User: The target is FabG, the 3-oxoacyl-(acyl-carrier-protein) reductase of bacterial fatty acid synthesis, here from the Bacteroidota/Chlorobiota group.

Target sequence: MNVININLGGTFRAIRSVLPFMYKKGFGRIINFSSIVAQKGVIGTSAYAASKSALWGMTKAIAAENAQKGITINNINLGYMNAGMTLNEVPENLREEIIKQNPSKKLGDLENVYKTVKYLMDTEYINGTSIDLNGGLL

Starting nanobody: QVQLQESGGGLVQAGGSLRLSCAASGSNFSERIAGWYRQAPGKQREFVAISIGTWAGEAGSVKGRFTISRDNAKNTVYLQMNSLEPEDTAVYYCNVLQGASSYWGQGTQVTVSA

Predicted complex (target, then binder):
């Protein structure tokens, strides 16, 4: 039973597969992720912006369609995190440039992802929005 | 409700290894966020590792030495701790998020002697 759905990449197909269970339950929380760091490395600023925009449009539509059914859907747009994927998949010289580019001059703490997910799950009036968890990165 | 059972702690010498386990009651573990935190004496609880769906990551302070993994069929999350240092001495807590609720284990003591 999928009362909670967390999607990396936030595909419409994945969301469509869980909605029937949430309809039956009268409750659901969908949280989609985008990330500037993919399994093959950094996807670049324009690709990151494009993925955020695509998630945002889809999310607003689904939120509006399901608002009266106890279902919320929101996005978290991840920047550079101080975690294994960023540290393992990014060459050291590029890591220095990444930190320099980041307005906060830091990599994000992975615990901030946990806190943000919990915040979205706890707060039913937040629906159809996107949260940039990226230290001010564009 | 989710009940969490931690195991695998103990006393180990510096440079040694331990594997912590946290078994969660119920089903649908693959949908849950699970993680590990630790609290050393006199310090605030700090983040160690998290597993979100197929994503996993460890805090920078333990990266390269600790690895989180999960077995969804057994509803269990693991923390493999290698190259242990005295600074790793703490009570380690498992955390699972189910619905809007956060569940914590009772903690397992890890003590690393010089």
């Amino acid at each position: 039973m999928n009362v909670i759905n967390i999607n990396l990449g936030g595909t419409f197909r994945a969301i469509r597969s869980v909605l029937p269970f949430m309809y039956k339950k009268g409750f659901g929380r969908i949280i989609n992720f985008s990330s500037i760091v993919a399994q093959k490395g950094v996807i670049g600023t324009s690709a990151y912006a494009a993925s955020k925009s695509a998630l945002w449009g889809m999310t607003k539509a689904i939120a509006a369609e399901n608002a009266q059914k106890g279902i919320t859907i929101n996005n978290i747009n991840l920047g550079y995190m101080n975690a294994g994927m960023t540290l393992n998949e990014v060459p050291e010289n590029l890591r220095e440039e990444i930190i320099k580019q980041n307005p906060s001059k830091k990599l994000g703490d992975l615990e901030n992802v946990y806190k943000t997910v919990k915040y979205l799950m706890d707060t039913e009036y937040i629906n159809g929005t996107s949260i940039d968890l990226n230290g001010g990165l564009l | 409700q989710v009940q969490l059972q931690e195991s695998g702690g103990g006393l180990v010498q510096a440079g040694g290894s331990l594997r912590l386990s946290c078994a969660a009651s119920g089903s649908n573990f693959s949908e849950r966020i699970a993680g590990w935190y630790r609290q050393a004496p006199g310090k605030q609880r700090e983040f160690v590792a998290i597993s979100i769906g197929t994503w996993a990551g460890e805090a920078g302070s333990v990266k390269g030495r600790f690895t989180i993994s999960r077995d969804n069929a057994k509803n269990t999350v693991y923390l493999q701790m290698n190259s242990l240092e005295p600074e790793d001495t703490a009570v380690y807590y498992c955390n699972v998020l189910q619905g809007a609720s956060s569940y914590w284990g009772q903690g397992t003591q890890v003590t690393v002697s010089a």

Where does the nanobody sit?

Expert: It covers a target helix running from L110 to D122, along with nearby strand and loop residues such as I6, L8 and N2. Binder I50, N95, L97 and S102 gather around target Y114. Numbering is sequential along each chain and follows no antibody scheme. All structures and binding effects here are computed, not measured.

User: What does A100V do in CDR3?

Expert: A100 hydrogen-bonds through its backbone to target K118. With valine, predicted binding is about the same, so the starting design remains the incumbent, the best so far. V100 rests against target F27, but the K118 bond and the bond from binder S102 to target Y114 disappear. Gains and losses may cancel.

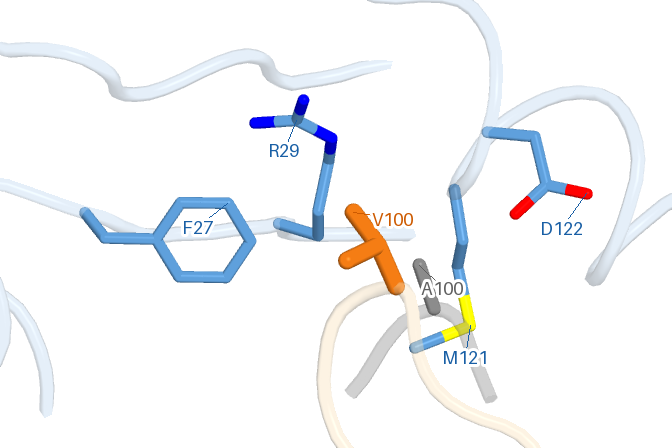
A100V beside target F27, R29, M121 and D122, with the old side chain gray, the new one orange and target residues blue. Each close-up shows one of several predicted models, with close polar atoms joined by dashes; the text counts only contacts that most of the models share.

User: What about reversing a charge in CDR2 with E58R?

Expert: E58 only grazes target N82, A83, G84 and L110. The variant ranks about level and is set aside. Arginine also skims the surface, now including target E89, probably too loosely for its charge to matter.

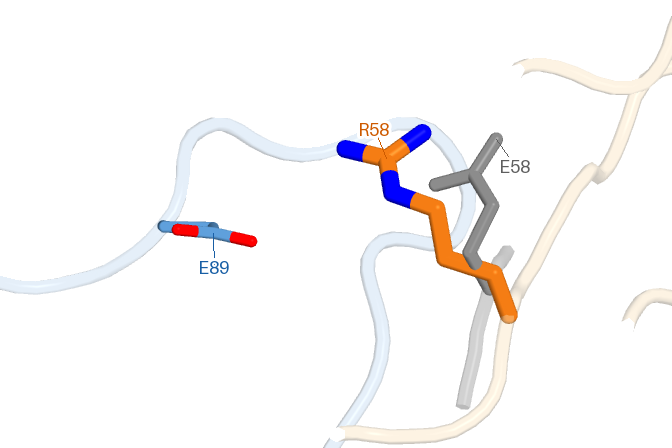
E58R with target E89.

User: And I33R in CDR1?

Expert: I33 lies against target I6 and V117. This variant is a poorer predicted binder, and the model cannot place it reliably. A long, charged side chain probably suits that hydrophobic patch badly, so isoleucine stays.

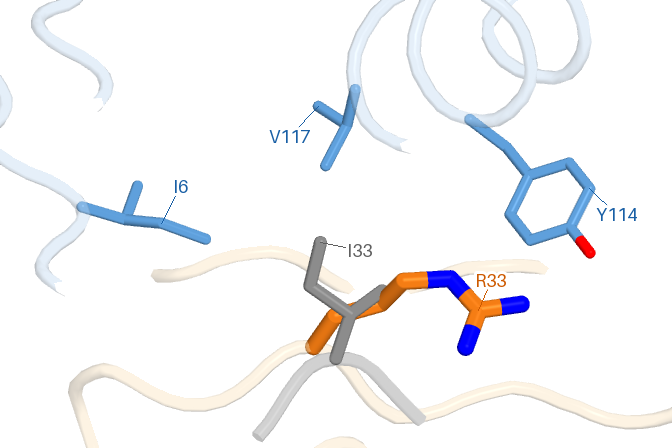
I33R near target I6, Y114 and V117.

User: How does G57D fare in CDR2?

Expert: G57 makes only glancing contact with target L110. Predicted binding is far stronger, and this variant becomes the incumbent. D57 fits against target A83, G84 and M85 and hydrogen-bonds to the backbone of the last two. A carboxylate is a good partner for backbone NH groups, which likely anchors this loop. The pose also shifts: binder I33 trades target I6 and V117 for M121, and binder F47 reaches target Y114.

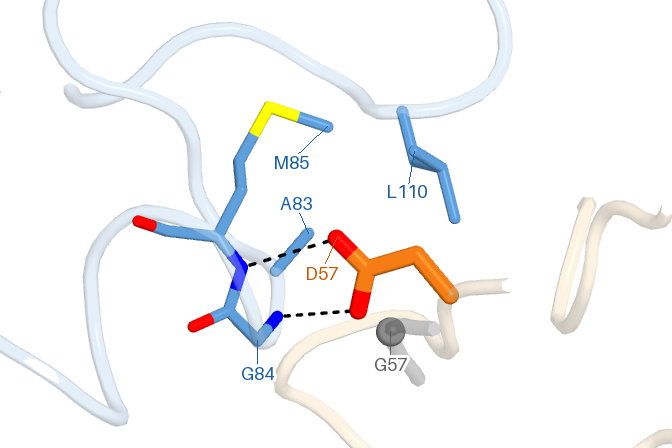
G57D with target A83, G84, M85 and L110.

User: What happens with L97F and Q98T together in CDR3?

Expert: L97 contacts target Y114 and K118, while Q98 has no consistent partner. The pair ranks far worse and is dropped, yielding no trustworthy pose. Phenylalanine may be too bulky for the leucine's space, though the two substitutions cannot be judged separately.

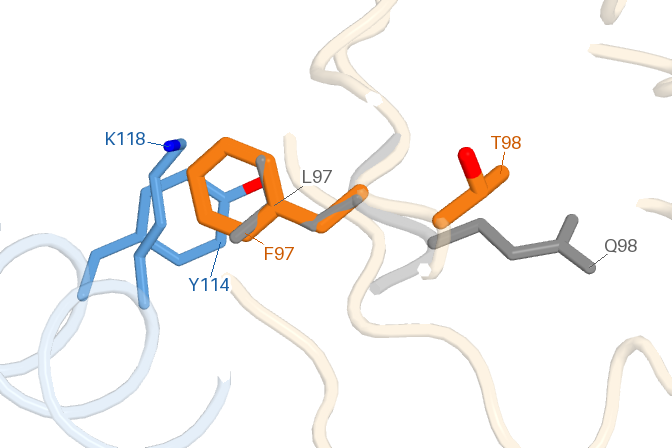
L97F and Q98T laid onto the earlier design's pose, near target Y114 and K118.

User: What does T54K do in CDR2?

Expert: T54 has no lasting contact with the target. Predicted binding is essentially unchanged, and the incumbent stands. Lysine finds no partner either, although binder D57 adds contact with target L110. Position 54 seems to lie outside the interface.

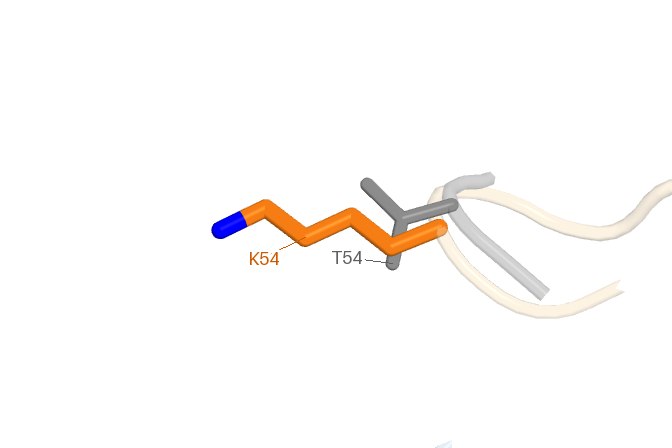
T54K, with no target residue close enough to draw.

User: Suppose G35L in CDR1 comes with D57S?

Expert: G35 brushes target Y114, and D57 holds the target stretch from A83 to M85. By the model, the variant is about as likely to bind as the incumbent, which stays. L35 now presses on target Y114 and S57 on target L110. The bonds to that stretch vanish, as do those from binder N95 to target Y114. New packing may offset these losses, but neither substitution is tested alone.

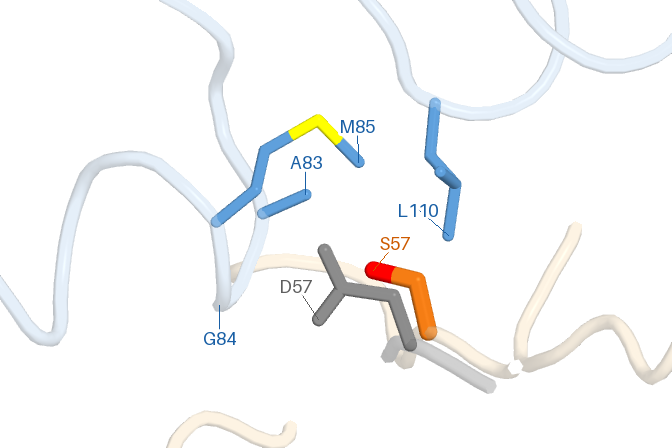
D57S with target A83, G84, M85 and L110.

User: What about G53I plus W55L in CDR2?

Expert: G53 has no regular partner, whereas W55 nestles against target L8, M85 and V113. This is a far poorer predicted binder, with no dependable placement, and it is discarded. Leucine may underfill the tryptophan's site, isoleucine may strain the loop, or both.

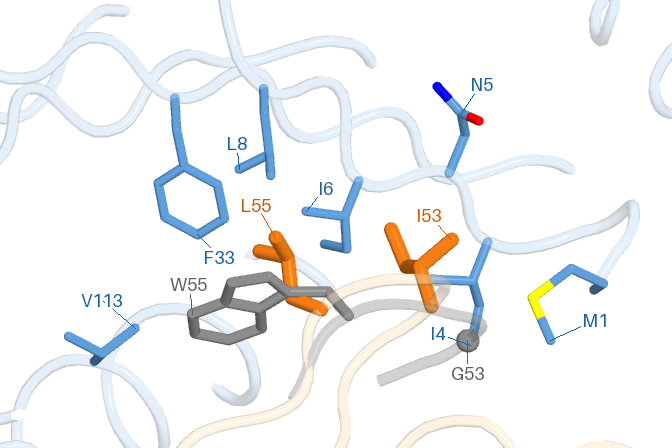
W55L and G53I laid onto the earlier design's pose, with target residues including I4, I6, L8, F33 and V113.

User: And E31D with I33Y in CDR1?

Expert: E31 touches target V3 and forms a salt bridge with target K25, while I33 meets target I4, Y114 and M121. Predicted binding is far weaker, so neither substitution is kept. The pose is too uncertain to read contacts from. The shorter aspartate might fall short of the lysine, and tyrosine might crowd the hydrophobic patch.

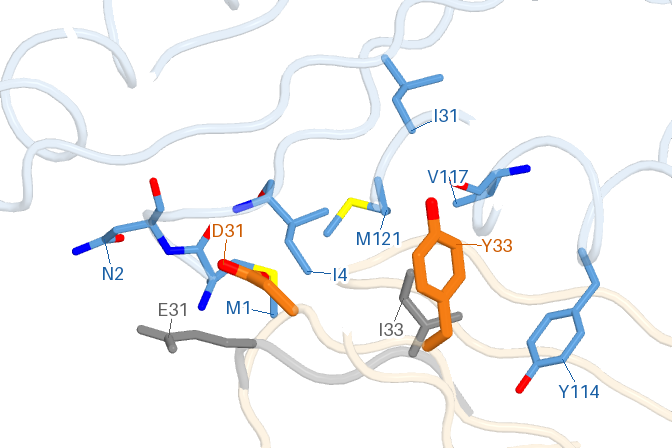
I33Y and E31D laid onto the earlier design's pose, with target residues including I4, Y114, V117 and M121.

User: What does D57V do?

Expert: D57 lies along target A83 to M85, bonding to the backbone. The valine variant is far less likely to bind, by the model, and is rejected. No reliable pose emerges. Valine's branched, nonpolar side chain cannot accept hydrogen bonds, which probably makes it a poor match for this spot.

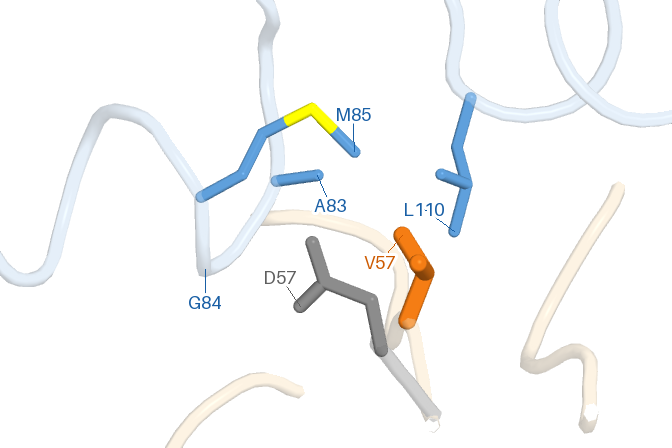
D57V laid onto the earlier design's pose, beside target A83, G84, M85 and L110.

User: What happens with T54G and W55F in CDR2?

Expert: T54 lacks a regular partner, and W55 rests against target L8, M85 and V113. The variant ranks about the same, so the incumbent is retained. G54 remains unengaged, F55 keeps target L8 and M85 but loses V113, and binder E31 picks up target N2. A smaller aromatic ring seems able to do much of the tryptophan's job, at least alongside glycine at 54.

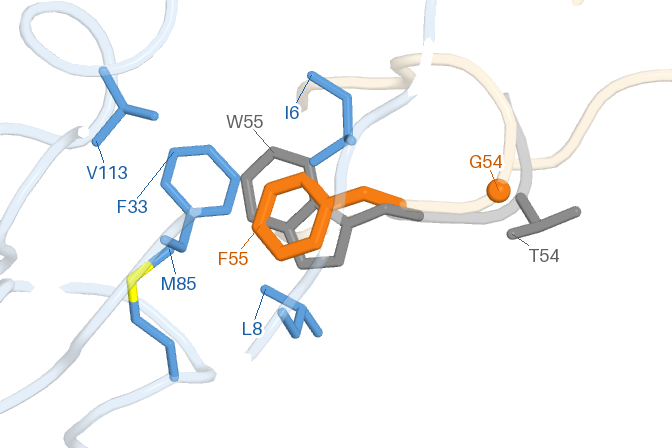
W55F and T54G with target I6, L8, F33, M85 and V113.

User: How about T54S together with D57G?

Expert: T54 has no stable contact, and D57 bonds to target G84 and M85. The variant ranks far worse, leaving the incumbent in place. S54 stays unengaged and G57 merely grazes target L110, while binder Y37 and N95 lose contacts with target E111 and Y114, respectively. Losing aspartate is the likelier cause, since its introduction alone has a large effect and position 54 tolerates lysine and glycine.

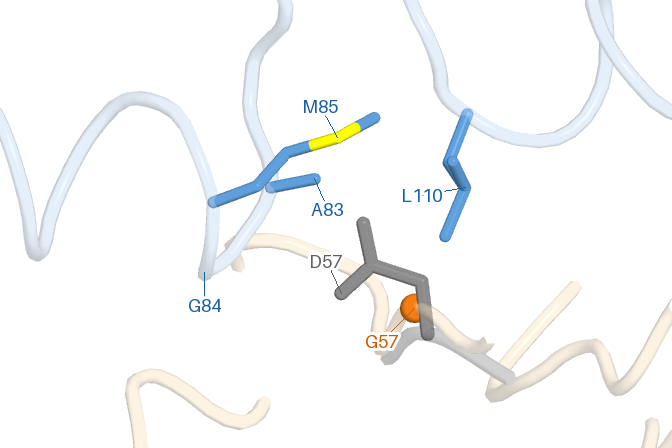
D57G with target A83, G84, M85 and L110.

User: What does G53T do by itself?

Expert: G53 makes no persistent target contact. Predicted binding hardly moves, so glycine stays. Threonine lightly brushes target I4 and I6, and binder E31 loses contact with target V3. Position 53 thus appears to accept a small side chain, though that does not show it would accept isoleucine.

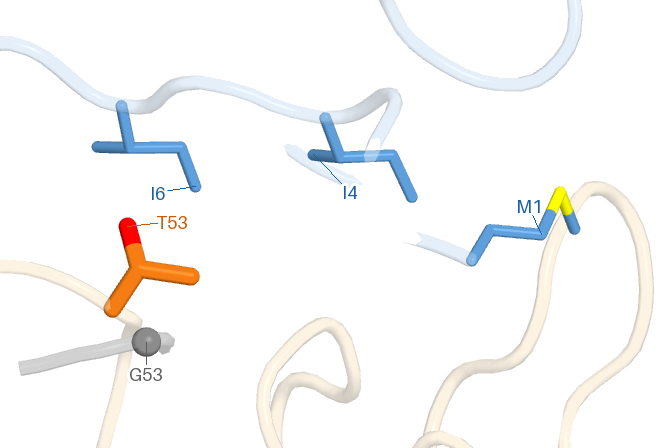
G53T near target M1, I4 and I6.

User: What about G99V and A100G in CDR3?

Expert: G99 scarcely reaches target D122, and the A100 backbone bonds to target K118. This variant is a better predicted binder and becomes the incumbent, retaining D57. V99 settles against target F27 and M121, the G100 backbone bonds to target D122, and the backbones of binder Q98 and S101 bond to target K118. Valine plausibly adds hydrophobic contact while glycine lets the loop adjust, but the credit belongs to the pair.

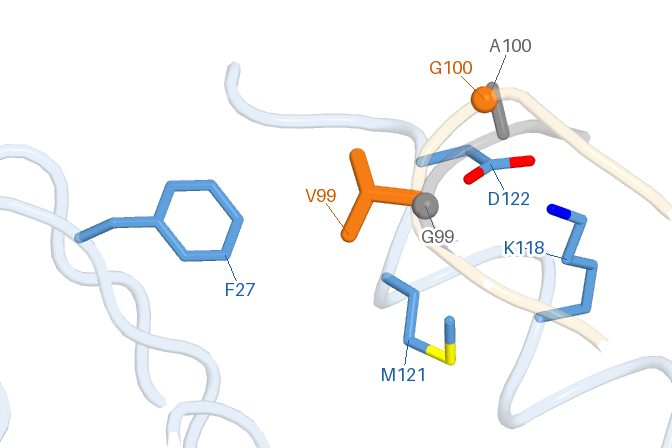
G99V and A100G with target F27, K118, M121 and D122.

User: And V99F?

Expert: V99 rests on target F27 and M121. Predicted binding is weaker with phenylalanine, so valine stays. The ring keeps both partners, but binder Q98 and S101 lose their backbone bonds to target K118. The extra bulk may push the loop out of line.

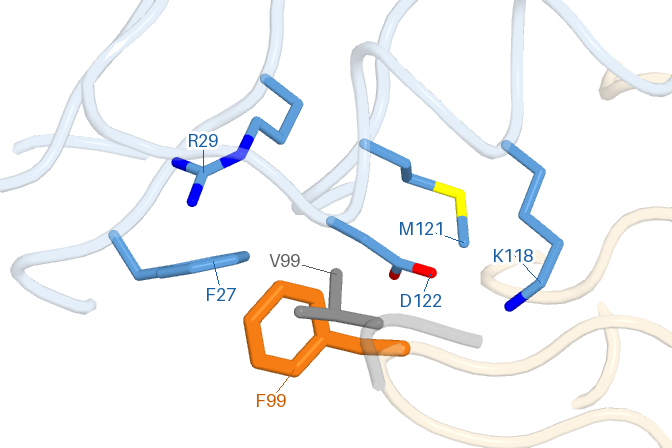
V99F with target F27, R29, K118, M121 and D122.

User: How do I50T in CDR2 and S102K in CDR3 fare together?

Expert: I50 sits against target L110 and Y114, and S102 lightly touches target K118. By the model, the variant is far less likely to bind, and it is dropped. With no credible pose, the cause is uncertain: threonine may weaken hydrophobic packing, and the new lysine may repel target K118.

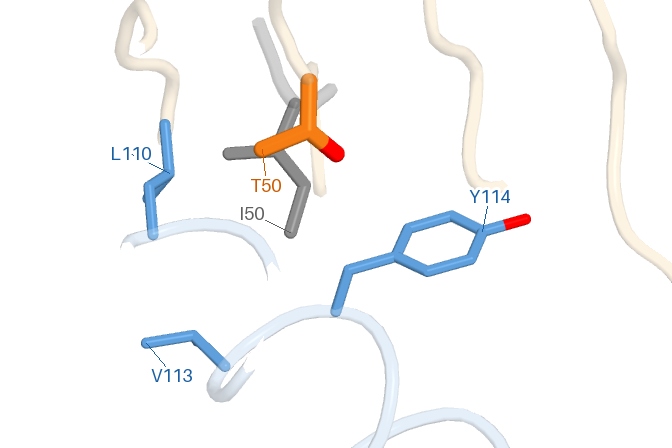
I50T with target L110, V113 and Y114.

User: What does G100I do?

Expert: The G100 backbone bonds to target D122. The variant ranks far worse, and the incumbent stands. I100 only skims target D122. Binder V99 gains target I4, but binder G35, I52 and Q98 lose contacts with target Y114, V117 and K118, respectively. Since valine at 100 is tolerated in the starting loop, the preference for glycine may be specific to the arrangement with V99.

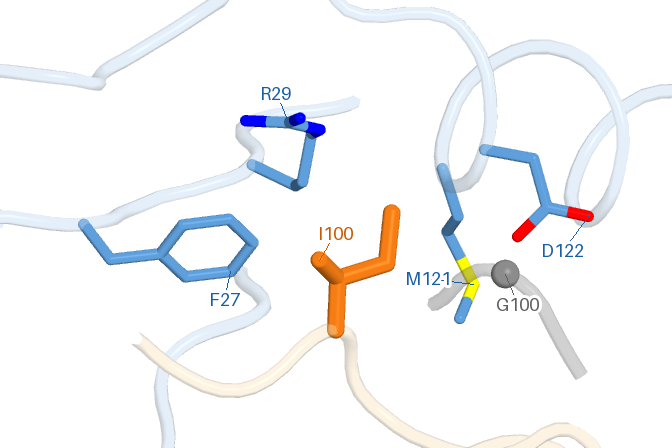
G100I, with the old binder laid onto the new pose, near target F27, R29, M121 and D122.

User: Which design is best overall?

Expert: The one carrying G57D, G99V and A100G. It ranks far better than the start, and its interface is predicted with confidence.

Final sequence: QVQLQESGGGLVQAGGSLRLSCAASGSNFSERIAGWYRQAPGKQREFVAISIGTWADEAGSVKGRFTISRDNAKNTVYLQMNSLEPEDTAVYYCNVLQVGSSYWGQGTQVTVSA

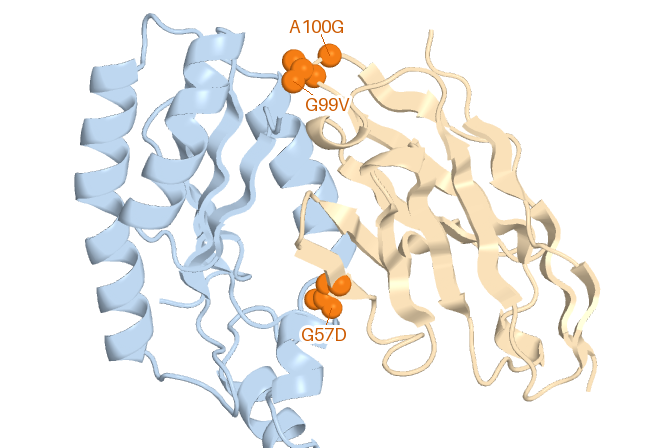
The whole final complex, with the target pale blue, the binder pale orange and side chains that differ from the start as orange spheres.

User: What does this target want from a binder?

Expert: The predictions favor a hydrophobic center flanked by hydrogen bonds. Binder I33, F47, I50 and L97 surround target Y114, binder N95 bonds to it, and an aromatic residue at binder position 55 covers target L8 and M85. On one flank, aspartate at 57 engages the backbone of target G84 and M85. On the other, valine at 99 with glycine at 100 reaches target F27 and M121 while the CDR3 backbone bonds to target K118 and D122.

The predictions disfavor arginine at 33, valine or glycine at 57, and more bulk at 99 or 100 in the final loop. Paired substitutions also suggest caution, less firmly, about large rings at 33 or 97, a polar residue at 50 and leucine at 55. Positions 54 and 58 appear to contribute little through their side chains.